Scientist: The target is Cupin: MKAGTGQAEVRSFGKPDEVREFPNGKLELLQVGGTVIGRATFKPGWRWSTSIQPLVGTKSCEAPHFQYHVAGRIHVVMDDGKEFDCGPGDVSLLPEGHDAWVIGDEPAVVVDFQGMADYAKNNL

The starting minibinder is: MTEEEIEETVDRVASYRNPIKIRVYFEEPPKSLTIEVEKADEDGNILKVRLELEDEETGEKYEEEFYLPKDEKFKEKLLEAALEFAEKR

Folding the sequences together gives this model.
């Protein structure tokens, strides 16, 4: 019988399982409760289509996001043209198909609860 | 840190175009493995790879750098190099 199923767990982004670095940002990943939770930090100047698109190769971000916005502000443009801003205290649910960028001079920090640790461009 | 864990890290690195830097932390023993890949030429046909293994308790580090062609065998060659690198430590 596997230990940990239904067990109390406490984890901290101060001791992540994995850190990924990309232009103008980073992603810290934790495995907790059978899921992968991420904290993304985006510097001013970060934009998905310039910072992430070269790494994954898709036309827009295909990862759905369920996020709590801790700090900073992010503008989102969906593939269908819908736009909105997200700021501290907001909770966003973003389906696949969007671009996004940091607004202003402050870093943006978000916590992502969907755990999209693996990008869609796996070779297998 | 097991061979399976190294393979999973290599799989993640190979799933990205470059440049990418991924560091994975292991707890028993407390070490981290970093794999960093960047273009070595303008077109990205040759990739520069840097491997780093750090003991998180002592700060002791080991590094290797090498070049690999970006082709269908890139993932296989990277895995072989990473396993050999880790075996020495």
């Amino acid at each position: 019988m596997k230990a940990g199923t239904g067990q109390a767990e406490v984890r901290s982004f101060g001791k992540p399982d994995e850190v990924r670095e990309f232009p103008n940002g980073k992603l810290e990943l934790l495995q907790v409760g059978g899921t992968v939770i991420g904290r993304a930090t985006f510097k001013p100047g970060w934009r998905w289509s310039t910072s992430i698109q070269p790494l994954v190769g898709t036309k827009s971000c295909e990862a759905p996001h369920f996020q709590y916005h801790v700090a900073g502000r992010i503008h989102v443009v969906m593939d269908d043209g819908k736009e909105f801003d997200c700021g501290p205290g907001d909770v966003s649910l973003l389906p696949e198909g969007h671009d996004a960028w940091v607004i202003g001079d402050e870093p943006a920090v978000v916590v992502d609860f969907q755990g999209m640790a693996d990008y869609a461009k796996n070779n297998l | 840190m097991t061979e399976e864990e190294i393979e999973e890290t290599v799989d993640r690195v190979a799933s990205y175009r470059n440049p990418i830097k991924i560091r994975v932390y292991f707890e028993e023993p407390p070490k981290s493995l970093t794999i960093e890949v960047e273009k070595a030429d303008e077109d990205g046909n040759i990739l520069k790879v840097r491997l780093e293994l750090e003991d998180e308790e002592t700060g002791e580090k080991y590094e290797e750098e090498f070049y690999l062609p970006k082709d269908e065998k890139f993932k296989e060659k990277l895995l072989e190099a990473a396993l050999e690198f880790a075996e020495k430590r």

Every structure and effect we discuss is a prediction, and none comes from a binding measurement.

The binder's Arg12, in the first helix, forms a salt bridge with the target's Glu18 but lies near its like-charged Arg20. Does R12N make the binder stick better?

Colleague: No, predicted binding stays roughly where it was, so the starting design remains the reference for comparison. Asn12 hydrogen-bonds to the target's Glu18 and Lys121. Those bonds, with less repulsion, may offset the lost salt bridge.

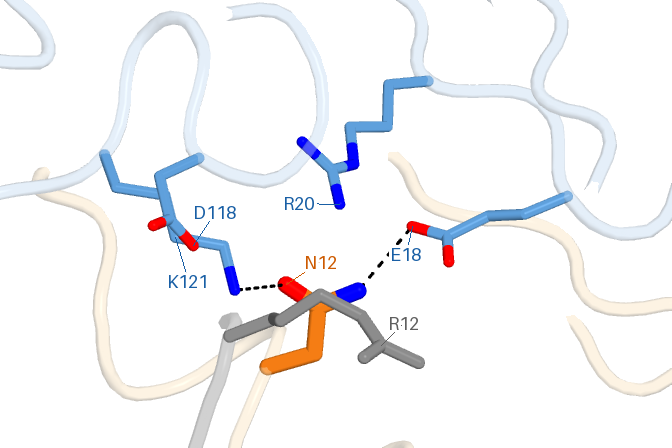
R12N with target Glu18, Arg20, Asp118 and Lys121; the old side chain is gray, the new one orange and the target blue. Only one of the repeated predictions is pictured each time, with dashes for its possible hydrogen bonds; only those that persist from model to model count as bonds in the text.

Scientist: Binder Arg17, in a loop, rests against target Pro54 and Leu55 and makes a backbone hydrogen bond with Leu55. Does R17L reduce affinity?

Colleague: Yes, predicted affinity falls sharply, and no reliable binding mode emerges. Leucine might seem to suit those nonpolar neighbors, so the contacts offer no clear explanation.

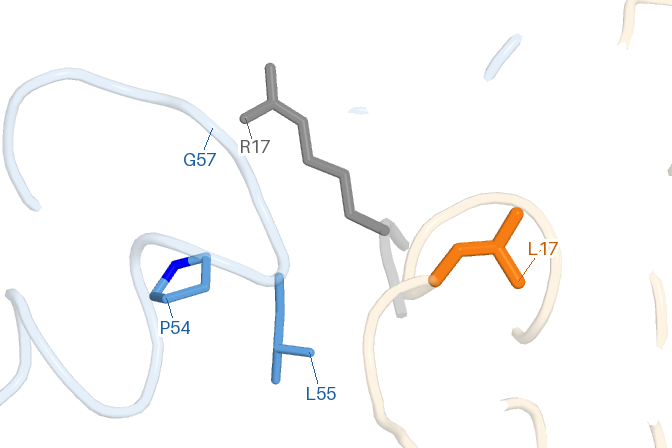
R17L overlaid on the reference pose, with target Pro54, Leu55 and Gly57.

Scientist: Pro19, in the same binder loop, only grazes target Leu55. Would P19G hurt the grip?

Colleague: No, it is predicted to improve it, and this design becomes the reference. Gly19 still just brushes Leu55, but binder Lys21 gains a salt bridge with target Glu21, while binder Arg17 leaves target Pro54. Removing proline's rigid ring may let the loop settle more comfortably.

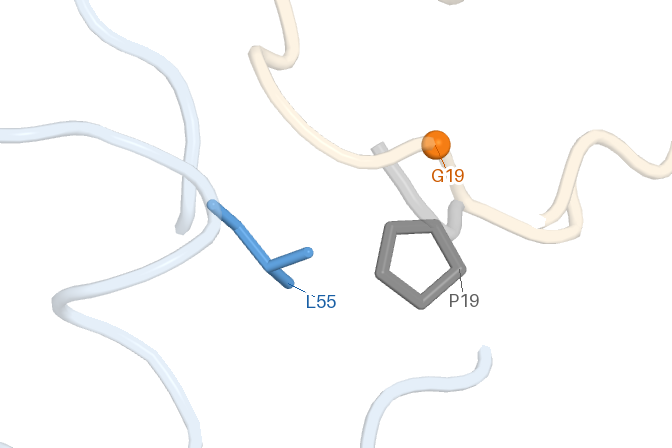
P19G beside target Leu55.

Scientist: Lys88, in the binder's second helix, has no lasting contact with the target. How does K88E alter the interaction?

Colleague: The modelled interaction is essentially unaltered, and the reference stays. Glu88 also makes no lasting contact, which probably explains why reversing the charge matters so little.

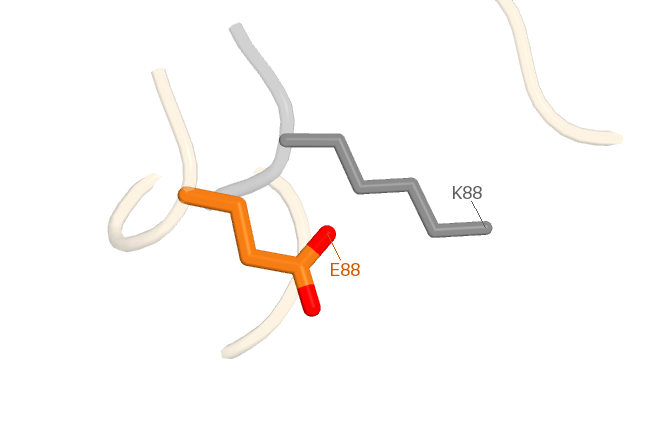
K88E, with no target residue near enough to draw.

Scientist: The binder's loop residue Asn18 hydrogen-bonds to the backbone of target Pro54. Its Lys21, on the first strand, meets target Glu21 through both backbone and salt bridge. Does N18S+K21E improve, impair or maintain binding?

Colleague: It likely impairs it severely, with no convincing complex predicted. Facing glutamate with glutamate could be the cause, but the two substitutions cannot be separated here.

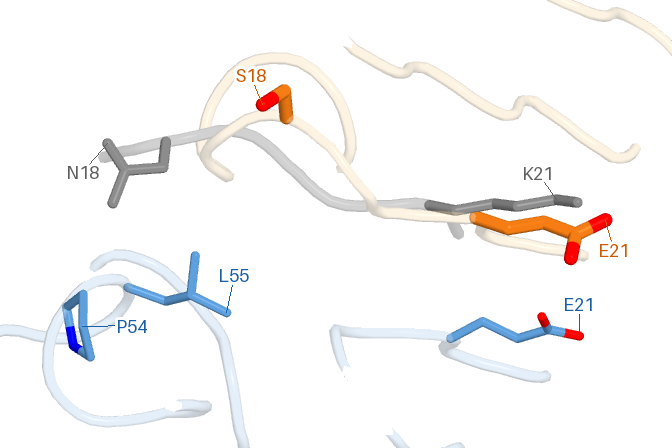
N18S+K21E with target Glu21, Pro54 and Leu55.

Scientist: Does N18R+K21E, replacing those same partners of target Pro54 and Glu21, give tighter binding?

Colleague: No, predicted binding is much worse, again without a dependable pose. Small and large replacements for binder Asn18 fare alike, casting suspicion on the shared K21E without proving it responsible.

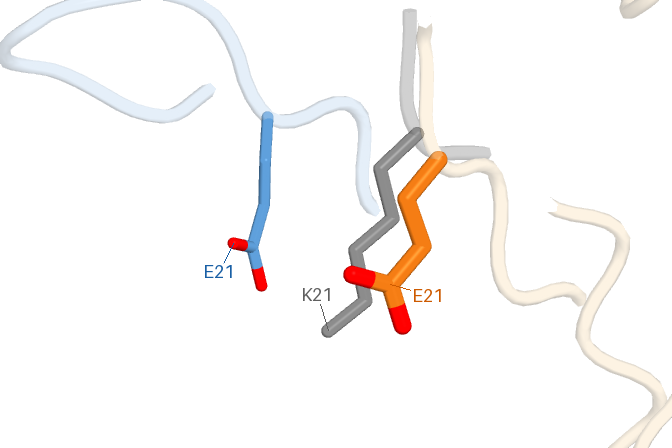
K21E from this design, beside target Glu21.

Scientist: The binder's loop residue Tyr16 lies against target Leu55, Val56 and Ala120, and its strand residue Val24 against target Glu18. Does Y16F+V24L lower affinity?

Colleague: Yes, it lowers predicted affinity. Phe16 keeps Leu55 and Val56 but trades Ala120 for target Leu124, while Leu24 still touches Glu18. Either the missing hydroxyl or the bulkier strand residue could be responsible.

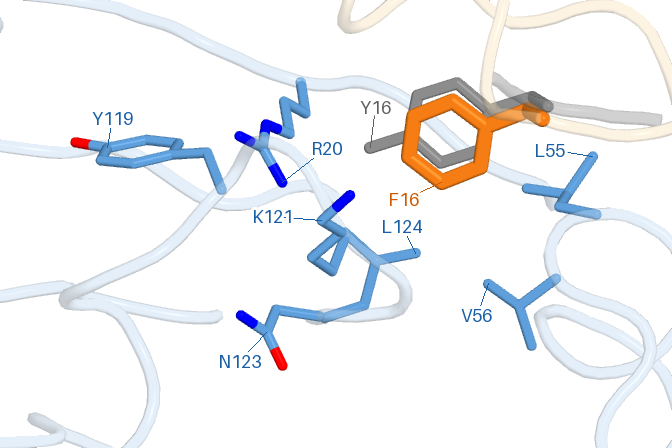
Y16F with target Arg20, Leu55, Val56, Tyr119, Lys121, Asn123 and Leu124.

Scientist: Would Y16R alone, replacing the ring against target Leu55, Val56 and Ala120, weaken the hold?

Colleague: Yes, it is predicted to weaken it greatly, leaving no trustworthy pose. A flexible, charged side chain probably covers that nonpolar patch poorly, and the target's Arg20 and Lys121 may repel it.

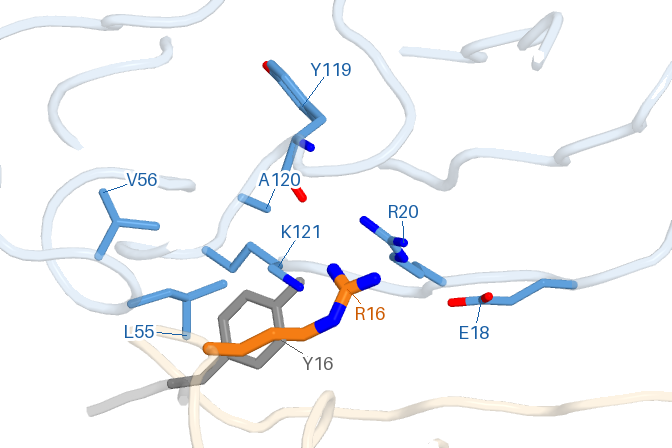
Y16R overlaid on the reference pose, with target Glu18, Arg20, Leu55, Val56, Tyr119, Ala120 and Lys121.

Scientist: Binder Arg17 now touches target Leu55 and Gly57, with its backbone bond to Leu55 intact. What does R17S do to the interaction?

Colleague: The predicted interaction is diminished. Ser17 touches Leu55 and hydrogen-bonds to its backbone, and binder Ser15 gains a backbone bond with target Asn122. However, binder Tyr16 loses target Leu55 and Val56, suggesting that arginine helps position the loop.

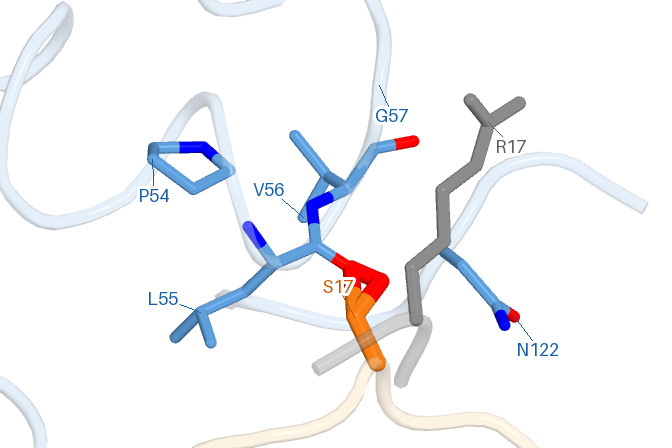
R17S with target Pro54, Leu55, Val56, Gly57 and Asn122.

Scientist: Ile22, on the binder's first strand, sits against target Glu18 and Arg20. What is your estimate for I22Q?

Colleague: It likely impairs binding badly, and no credible complex is predicted. Although those target residues are charged, their side chains have nonpolar stems, which isoleucine probably fits better than polar glutamine.

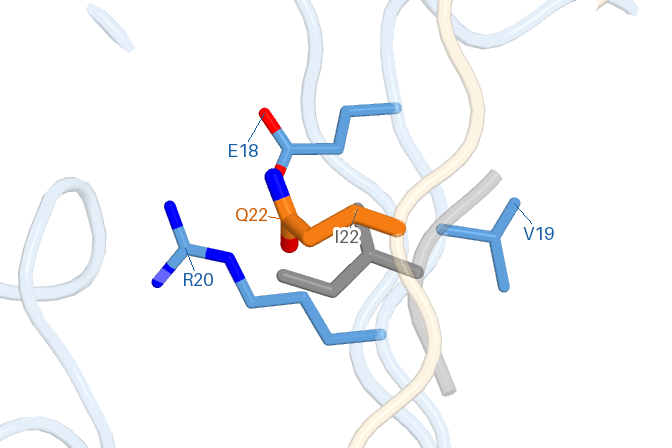
I22Q overlaid on the reference pose, with target Glu18, Val19 and Arg20.

Scientist: Does I22V, at that same contact with target Glu18 and Arg20, help the binder stick?

Colleague: No, predicted binding is far worse, with no well-defined pose. Valine is branched and nonpolar too, but a carbon smaller, so the site seems to need isoleucine's reach as well as its chemistry.

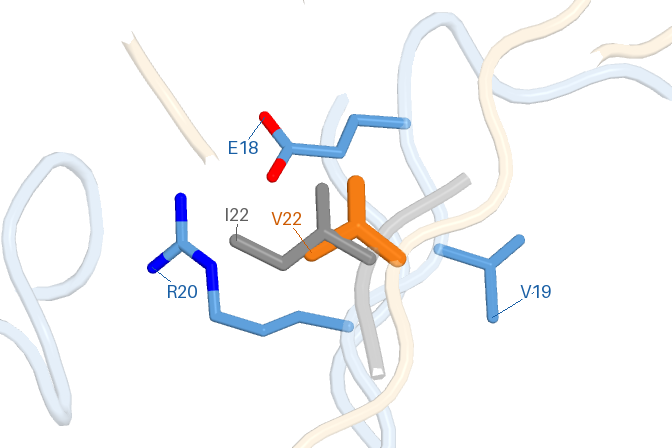
I22V with target Glu18, Val19 and Arg20.

Scientist: Binder Asn18 bonds to the backbone of target Pro54, while binder Lys88 has no steady partner. Does N18G+K88E reduce affinity?

Colleague: No, it raises predicted affinity greatly, and both substitutions pass into the new reference. Gly18 gives up the hydrogen bond and only skims target Leu55, and Glu88 stays clear of the target. Since K88E alone changed little, N18G probably supplies the gain. Glycine may allow a backbone turn that suits this loop.

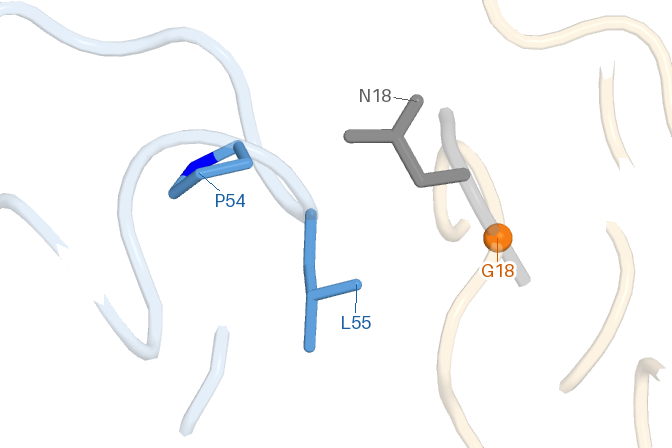
N18G with target Pro54 and Leu55.

Scientist: Glu38, on the binder's second strand, makes no persistent target contact. Would E38K hurt the grip?

Colleague: No, binding is expected to hold steady, and the reference is unchanged. Lys38 also stays off the interface. Binder Arg12 picks up target Tyr119 and binder Ser15 bonds to target Asn122, without evident benefit.

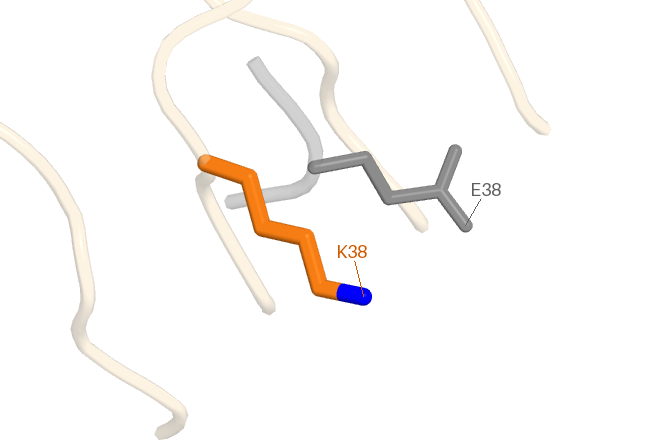
E38K, with no target residue near enough to draw.

Scientist: Binder Arg12 now leans on target Glu18 and Arg20, keeping its salt bridge to Glu18. How does R12E change the interaction?

Colleague: The predicted interaction is greatly diminished, and the binder finds no reliable placement. Neutral asparagine was tolerated in the starting design, so repulsion from Glu18 is a likelier cause than simply losing the salt bridge.

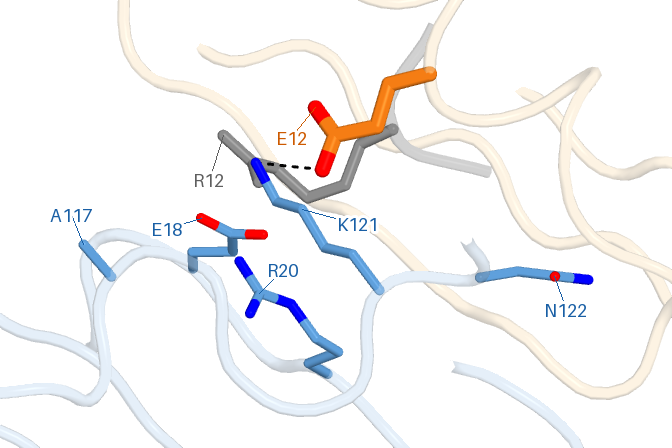
R12E with target Glu18, Arg20, Ala117, Lys121 and Asn122.

Scientist: In this reference, binder Lys21 touches target Glu21 and pairs with its backbone. Does K21E alone improve, impair or maintain binding?

Colleague: It likely impairs it severely, with no convincing pose predicted. This isolates the substitution shared by the earlier pairs. Like charges facing each other probably disrupt the pairing of the strands.

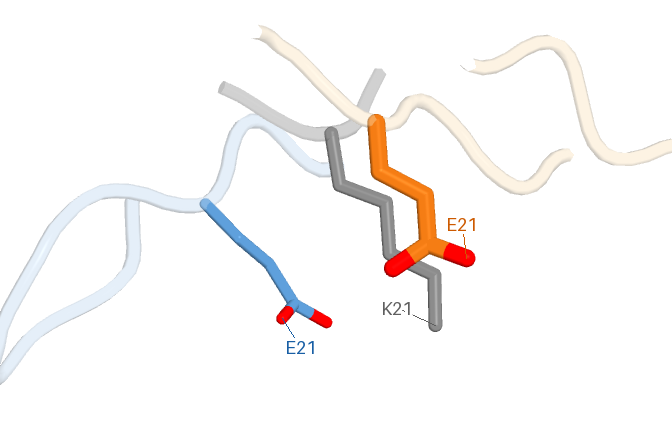
K21E beside target Glu21.

Scientist: Binder Arg17 holds target Leu55 by packing and a backbone bond, while the binder's strand residue Ile20 lightly touches target Arg20, Glu21 and Leu55. Does R17K+I20V bind better?

Colleague: No, predicted binding is much worse. Lys17 keeps the Leu55 contacts and adds target Val56, while Val20 grazes only Glu21. These small shifts do not explain so large a loss, and neither substitution can be singled out.

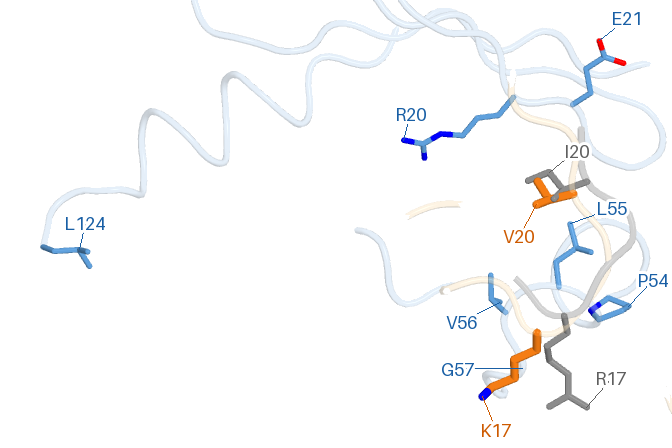
R17K+I20V with target Arg20, Glu21, Pro54, Leu55, Val56, Gly57 and Leu124.

Scientist: Does R17A, at that same contact with target Leu55, reduce affinity?

Colleague: Yes, it reduces predicted affinity, although Ala17 keeps both the packing and the backbone bond. Arginine seems to contribute something these contacts do not capture.

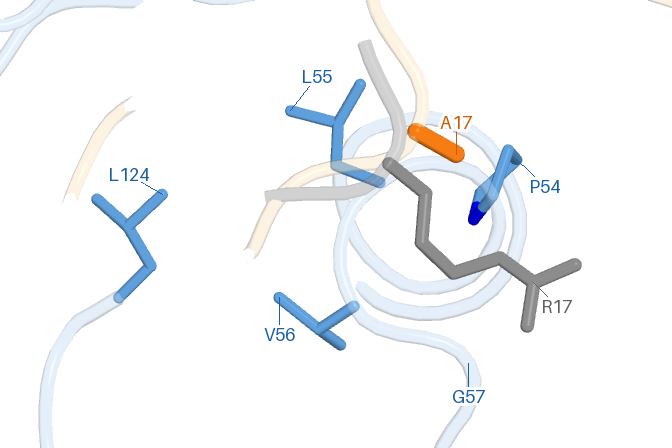
R17A with target Pro54, Leu55, Val56, Gly57 and Leu124.

Scientist: Binder Tyr16 now nestles against target Leu55, Val56, Ala120 and Lys121, and hydrogen-bonds to Arg20 and the backbone of Tyr119 and Ala120. Binder Val24 touches target Glu18. Would Y16N+V24A loosen the hold?

Colleague: Yes, it is predicted to loosen it drastically, leaving no dependable pose. Both side chains shrink, and asparagine probably cannot span tyrosine's site, but the loss from V24A may matter too.

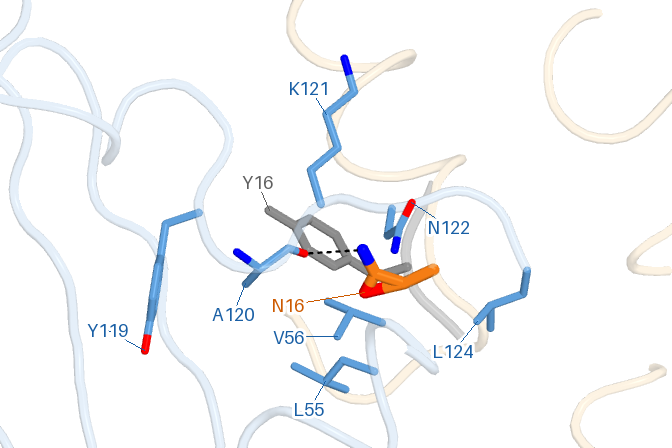
Y16N with target Leu55, Val56, Tyr119, Ala120, Lys121, Asn122 and Leu124.

Scientist: Tyr25, on the binder's first strand, covers target Pro16 and Asp17 and makes a backbone bond with Asp17. How does Y25L affect the interaction?

Colleague: The predicted interaction is much diminished. Leu25 retains the backbone bond but loses the packing against both residues. A flat aromatic ring stacks well on proline, and leucine apparently cannot replace it.

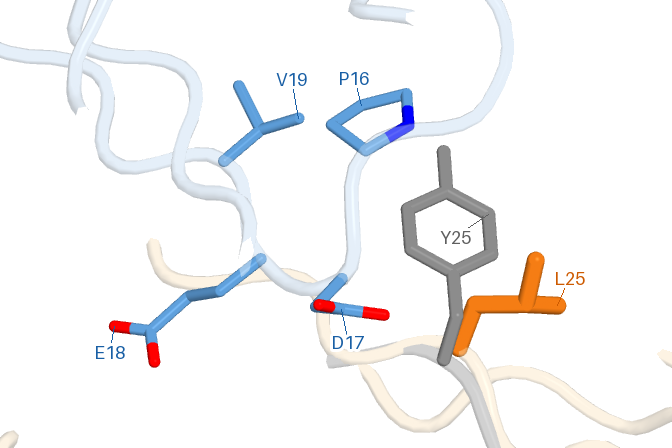
Y25L with target Pro16, Asp17, Glu18 and Val19.

Scientist: Which design comes out best, and what does this target want?

Colleague: The best carries N18G+P19G+K88E and is predicted to bind far better than the start, with a confidently modelled interface. Its sequence is: MTEEEIEETVDRVASYRGGIKIRVYFEEPPKSLTIEVEKADEDGNILKVRLELEDEETGEKYEEEFYLPKDEKFKEKLLEAALEFAEER

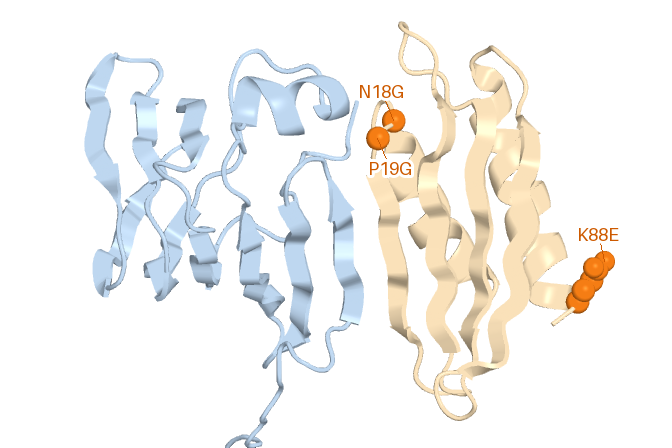
The final complex, with the target pale blue, the binder pale orange and side chains that differ from the start as orange spheres.

Colleague: The predictions favor a binder strand whose Lys21, Arg23 and Tyr25 pair through the backbone with the target's Glu21, Val19 and Asp17. Along it, they favor isoleucine at 22 against target Glu18 and Arg20, and tyrosine at 25 over target Pro16. Binder Ile20 and Val24 are sensible to keep, though neither was changed alone.

In the binder's loop, they favor Tyr16 for its ring and hydrogen bonds, Arg17 beside target Leu55, and glycines at 18 and 19, probably for backbone freedom. They disfavor glutamate at binder positions 12 and 21, opposite the target's own glutamates, and smaller or nonaromatic replacements at 16, 22 and 25. Charge at binder positions 38 and 88, away from the interface, appears to matter little.